The target is a recombinase family protein from Acinetobacter pittii, possibly a single domain of it. Its binding site centres on a helix with a hydrophobic face and charged edges, together with the loop before it.

Target sequence: MTRMYTYIRIDPDCYLDAEKFILELKDKGFNAKKNRIFIEEVKAKTSIKLRHKFMAILIYALDENDILIVKSLNCLGNSIYEIINIINKLDEMKIKLIILDYLNIGVTVELRKFLKLFFEFQKKIEYQSEVKRSVEKSGTS

Starting design, an 82-residue minibinder: SLEYYLEMLEMYNELIELLEIMIAKVTAYIKRKKKEVKENGATKRSKRIIKNAEKVLKGLQKALKYFQKSRAQFIKDWEASQ

In silico complex, binder last:
């Protein structure tokens, strides 16, 4: 049984953005049920773990093969690190993620490849920095 | 080490190539949508679609510029260490 959940983060009092999102869903043929449309009023800098509506969807609502539709990447976190971690978590849960801003342009495959490679790139930089610090410490008696 | 340098350089090149591919696809999409507007007239929806795609393009171009500069500095640092 596949359920469709939709989510948008809007800045406080920016309800026009939520209205545009709902219209865009209808225009693209996503018949989202009213009780599965989530709008969260939080500042863009808010960490993903403090976005309580998003976390509730992630932890309690989504099951394998469900669909999550979000407006943009910033719905998934306040940084590239948070966004990549959430995308990886959704992949592990076998959730189909749709990002409306990229859907019709046709770059979803390239975007996912880029994000995964960038995550690995950052991990390699961090590992190399850790090795360098370890070498500096071991040279001290 | 040379292994680390070559691996990172390959990753830089792949990241940049993916950005270039995405930029080309978004540019073509914008061009097609602007042609549709010229032929069929503008609507609120068509204006919003183009504006959104132009925002995506600008972000990709900024990212491309960042990685190109970062790659150039990485190469310079390696050459200086030899």
């Amino acid at each position: 049984m596949t359920r469709m959940y939709t989510y948008i983060r809007i800045d406080p009092d920016c309800y026009l953005d939520a209205e545009k999102f709902i219209l865009e869903l209808k225009d693209k043929g996503f018949n989202a049920k009213k009780n599965r449309i989530f709008i969260e009023e939080v500042k863009a800098k808010t960490s993903i773990k403090l976005r309580h509506k998003f976390m509730a969807i992630l932890i309690y609502a989504l099951d394998e093969n469900d669909i999550l539709i979000v407006k943009s990447l910033n719905c998934l976190g306040n940084s590239i690190y948070e966004i990549i971690n959430i995308i990886n978590k959704l992949d592990e849960m076998k959730i189909k993620l749709i990002i409306l801003d990229y859907l019709n342009i046709g770059v979803t495959v390239e975007l996912r490849k880029f994000l995964k490679l960038f995550f690995e790139f950052q991990k390699k930089i961090e590992y190399q920095s850790e090795v360098k610090r370890s070498v500096e410490k071991s040279g001290t008696s | 080490s040379l292994e680390y340098y070559l691996e990172m350089l390959e990753m830089y090149n792949e990241l940049i190539e993916l950005l270039e591919i995405m930029i080309a696809k978004v540019t073509a999409y914008i061009k097609r949508k602007k042609k549709e507007v010229k032929e069929n007239g503008a609507t609120k929806r068509s204006k919003r679609i183009i504006k959104n795609a132009e925002k995506v393009l600008k972000g990709l171009q900024k990212a491309l510029k960042y990685f190109q500069k970062s790659r150039a500095q990485f190469i310079k640092d390696w050459e200086a260490s030899q």

All structures and outcomes here are computed, so they are plausible estimates rather than measurements. Initially, the binder's first helix lies across target F114, F118 and F121 and reaches the loop at I105, while its second helix touches the target more sparsely. Each step mutates the baseline, the best design so far.

The first step changes binder L to M at position 18, L to F at 19 and K to R at 25. The predicted verdict is strongly destabilizing for binding. In the baseline, both leucines rest against target F114, and the lysine forms a salt bridge with target E110. The variant cannot be placed reliably, so contacts cannot single out a cause.

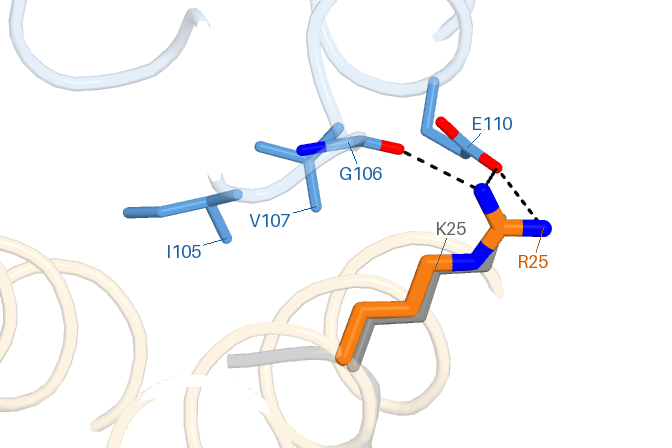
K to R at position 25, with the old side chain gray, the new one orange, and target I105, G106, V107 and E110 blue. The close-ups each come from a single predicted structure, whose polar contacts are dashed; some don't hold up in repeat predictions, and the text doesn't count them.

Changing I to V at position 30 and K to E at 34 is a probable wash for predicted binding. Neither first-helix position touches the target steadily before or after, which may explain why even a charge reversal is tolerated. The baseline stays.

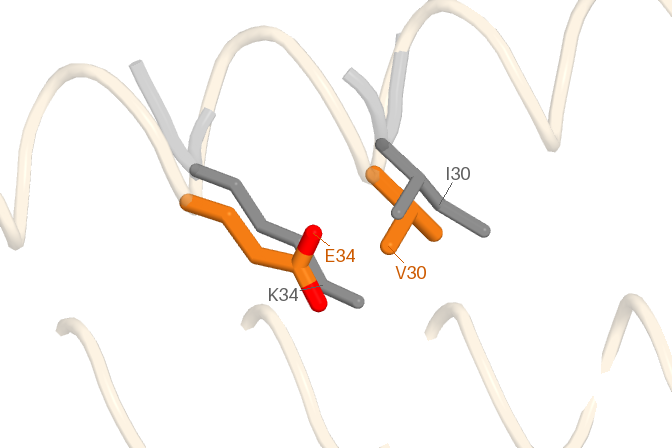
I to V at position 30 and K to E at 34, with no target residue close enough to draw.

With L to I at position 19, M to W at 22 and Y to L at 29, modelled binding is severely impaired. Binder M22 normally nestles among target V107, E110, L111 and F114, while the other two positions meet target F114 and I105. Tryptophan may be too bulky, but no dependable pose emerges to confirm this.

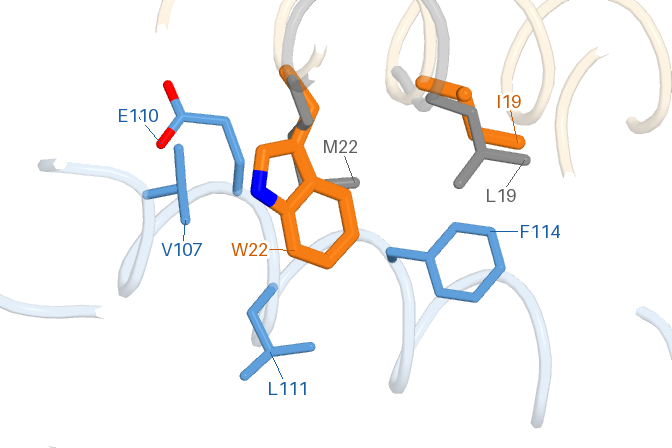
M to W at position 22 and L to I at 19, beside target V107, E110, L111 and F114.

After L to M at position 18, M to F at 22 and N to Y at 52, the binder is predicted to hold on more loosely than the baseline. The new side chains reach target L117, Y102 and K71 respectively, and the second helix gains target I105. However, binder I21, K25 and V26 lose their packing against target E110, V107 and I105, suggesting an unfavorable shift of the first helix.

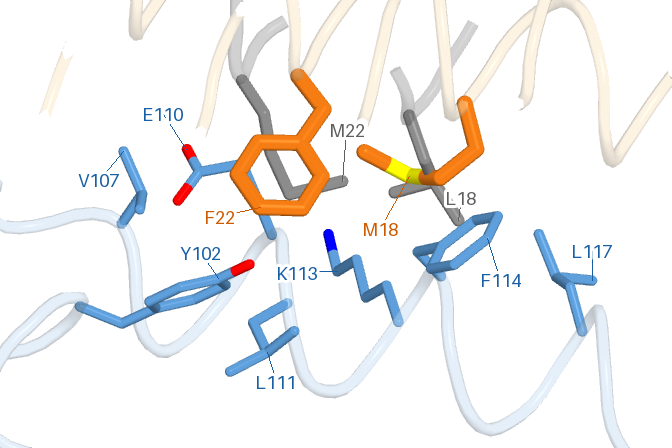
M to F at position 22 and L to M at 18, with target Y102, E110, F114 and L117.

The binder next receives L to V at position 15, L to N at 18 and R to H at 45. The computed outcome is a decline. The shorter valine loses target F118 and F121, asparagine gives up target F114 while hydrogen bonding to the E110 backbone, and histidine lets go of target D27. Binder M22 also loses packing, so poorer hydrophobic coverage is a plausible cause.

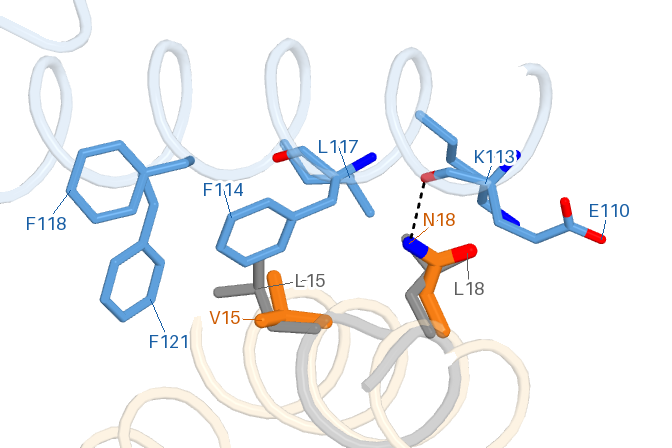
L to V at position 15 and L to N at 18, facing target E110, F114, F118 and F121.

For K to A at position 31 and L to F at 60, the predicted verdict is stabilizing for binding. Position 31 has no lasting contact either way. On the second helix, phenylalanine reaches target Y102 and V107 where leucine held nothing steadily, so the larger ring probably fills a gap. Both mutations enter the baseline.

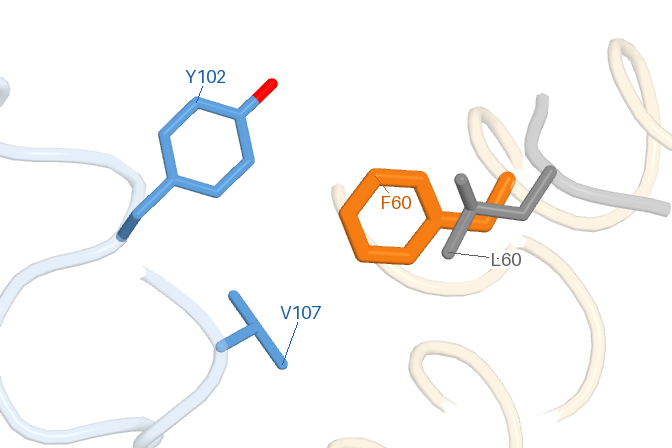
L to F at position 60, beside target Y102 and V107.

Changing L to K at position 19, K to P at 44 and N to H at 52 is a probable improvement in modelled binding. The new lysine still lies against target F114, and position 44 remains without steady contact. Where asparagine bonded to the backbone of target D101, histidine forms hydrogen bonds with target E24, K71 and D101, and binder R48 now meets target L23. This polar network is the likeliest contributor, although it is not tested alone. All three mutations are carried forward.

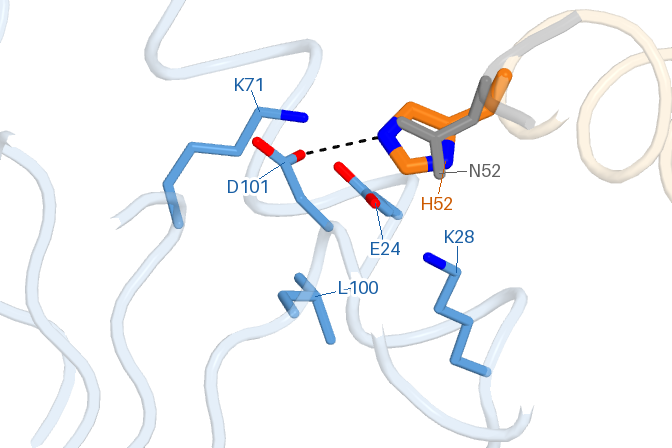
N to H at position 52, among target E24, K28, K71, L100 and D101.

In predicted binding, the variant with Y to L at position 4, K to L at 19 and V to L at 56 is greatly impaired. The first two positions keep target Q128 and F114, but position 56 loses target D101 and retains only Y102. Binder H52 and R48 also part from target E24 and L23, so the longer side chain at 56 may disturb the neighboring network.

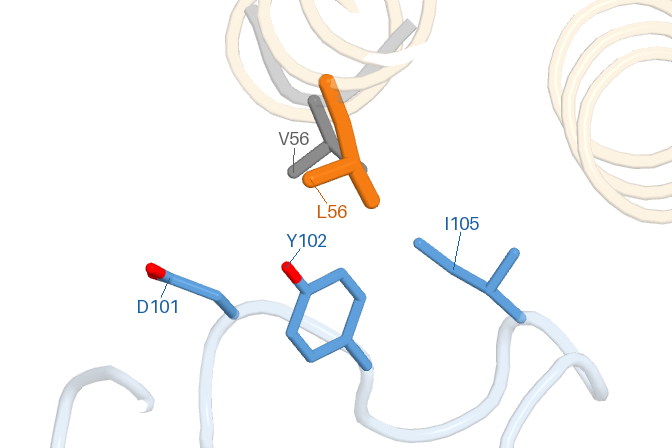
V to L at position 56, near target D101, Y102 and I105.

After Y to W at position 12, V to I at 26 and F to H at 67, the binder's expected grip is far looser than the baseline's. The original residues cover target F121, I105 and the F114 and F118 pair, respectively. Polar histidine may suit that pair poorly, though the variant has no trustworthy pose to inspect.

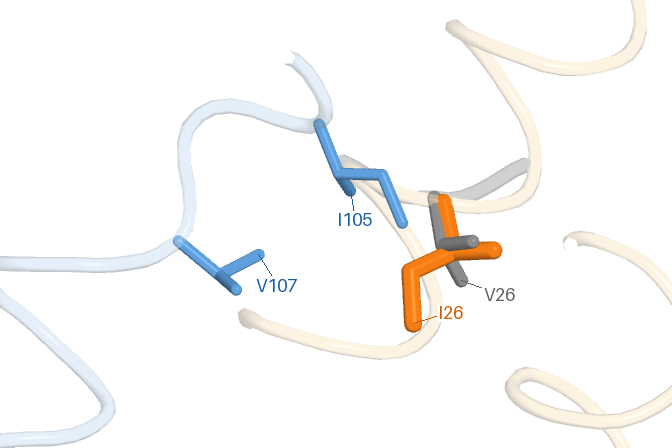
V to I at position 26, laid onto the baseline pose, with target I105 and V107.

Another step brings M to K at position 8, L to Y at 15 and L to M at 18. The outcome is a steep predicted decline. These positions normally line the target helix from E110 to I125. The binder now sits differently, with its K8 disengaged, its Y15 grazing target N35 and its M18 against target N35 and F38. Added charge and bulk probably spoil the original hydrophobic fit.

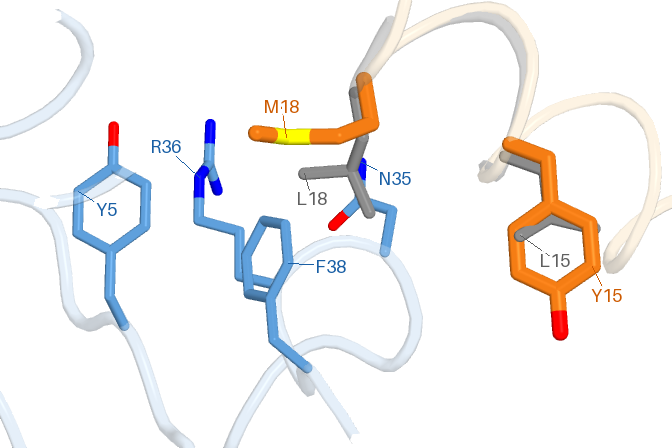
L to M at position 18 and L to Y at 15, with the old binder laid onto the new pose near target N35 and F38.

For L to P at position 18, I to N at 21 and Y to K at 29, the computed verdict is strongly destabilizing for binding. Binder L18 and I21 had packed against target E110, and binder Y29 against target N104 and I105. No reliable complex is found. Proline lacks a backbone hydrogen bond donor and may distort the first helix.

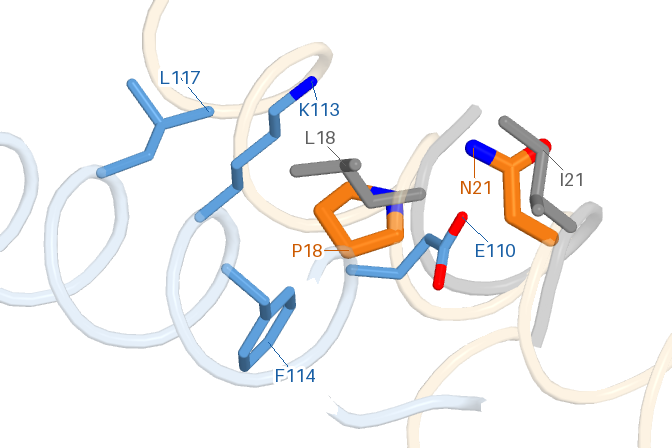
L to P at position 18 and I to N at 21, laid onto the baseline pose beside target E110, K113, F114 and L117.

Changing M to K at position 8 and R to K at 45 brings a large predicted impairment. The methionine had rested on target F121, K124 and I125, and the arginine had bonded to the backbone of target D27. The new placement is uncertain, but a lysine at 8 would plausibly suit neither the hydrophobic patch nor its positive neighbor.

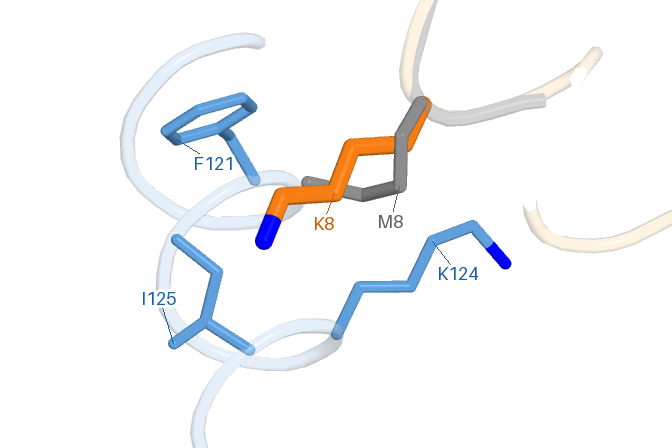
M to K at position 8, laid onto the baseline pose beside target F121, K124 and I125.

With E to N at position 7, M to S at 8 and Y to W at 12, modelled binding is heavily impaired. The salt bridge to target K124 and the packing around F121 disappear. The binder adopts another pose, in which serine bonds to target K53 and tryptophan meets target A56, suggesting that the original residues help to position the helix.

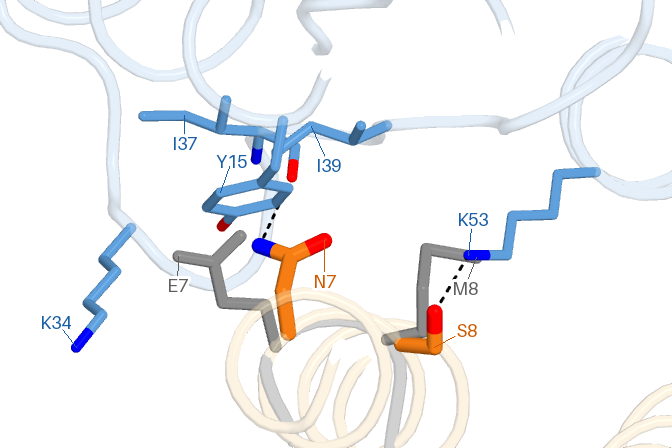
M to S at position 8 and E to N at 7, with the old binder laid onto the new pose near target Y15, K34 and K53.

After R to E at position 45, R to K at 48 and F to L at 60, the binder is predicted to hold on far more loosely than the baseline. All three positions lose steady contact, giving up the hydrogen bond and salt bridge to target D27 and the packing against target L23 and Y102. Binder H52 also loses target E24. Repulsion between the new glutamate and target D27 may contribute.

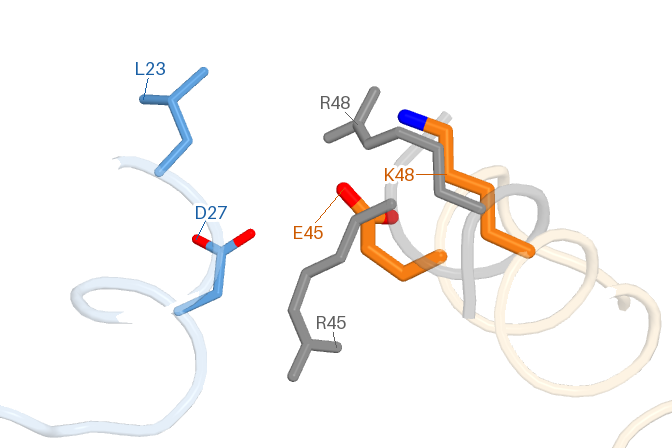
R to K at position 48 and R to E at 45, with target L23 and D27.

The binder then receives E to D at position 14, I to F at 21 and R to K at 45. The computed outcome is a sharp decline. In the baseline, these positions respectively brush target L117, lean on E110 and bond to D27. Without a credible new pose, the contacts leave the loss unexplained.

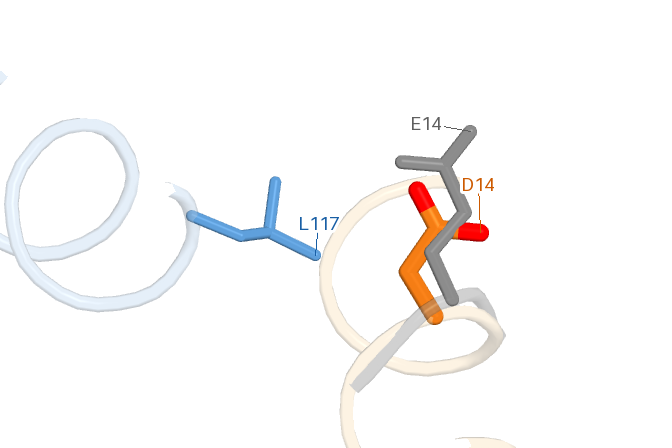
E to D at position 14, laid onto the baseline pose beside target L117.

For M to N at position 22 and H to R at 52, the predicted verdict is strongly destabilizing for binding. The variant finds no convincing placement. Asparagine is probably too short and polar to replace methionine against target V107, L111 and F114, and arginine may not reproduce histidine's bonds to target E24, K71 and D101.

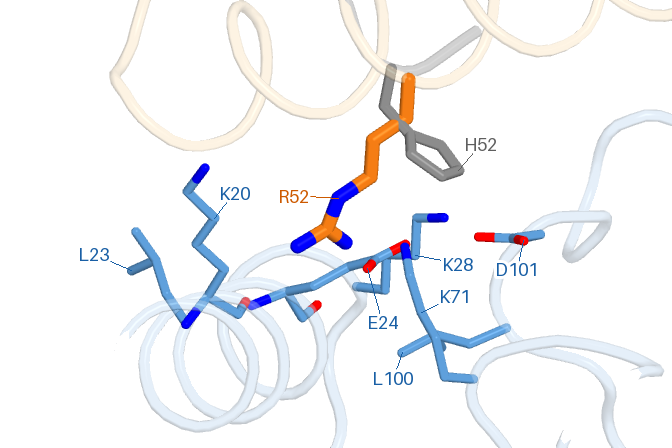
H to R at position 52, laid onto the baseline pose among target E24, K28, K71 and D101.

The best design overall comes from the seventh step and carries L to K at position 19, K to A at 31, K to P at 44, N to H at 52 and L to F at 60. It is predicted to bind far better than the start, with a confidently modelled interface.

Final sequence: SLEYYLEMLEMYNELIELKEIMIAKVTAYIARKKKEVKENGATPRSKRIIKHAEKVLKGFQKALKYFQKSRAQFIKDWEASQ

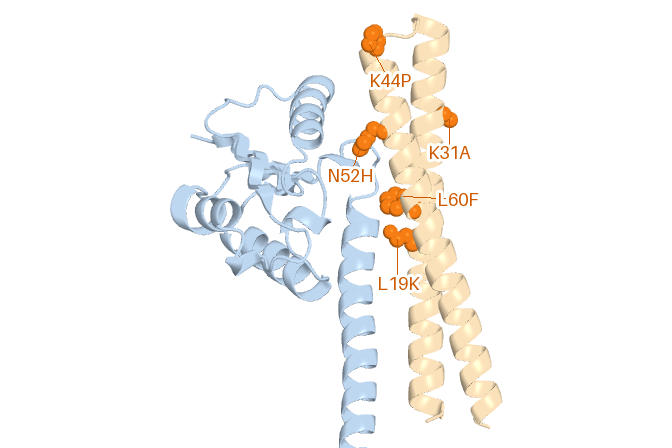
The final complex, with the target pale blue, the binder pale orange and side chains that differ from the start as orange spheres.

The predictions favor a hydrophobic stripe of binder M8, M11, Y12, L15, L18 and M22, supported by F67, along the target helix bearing F114, F118 and F121. Binder E7 and K25 flank it with salt bridges to target K124 and E110, while binder V26 and Y29 cover target I105. On the second helix, they favor an aromatic ring at 60 and a compact valine at 56 against target Y102, histidine at 52 for hydrogen bonding, and arginines at 45 and 48 toward target D27.

Because the mutations come in groups, these individual preferences remain inferences. With that caution, the predictions argue against polar or charged replacements within the stripe, aromatic bulk at 15 or 22, proline inside the first helix and an acidic residue facing target D27.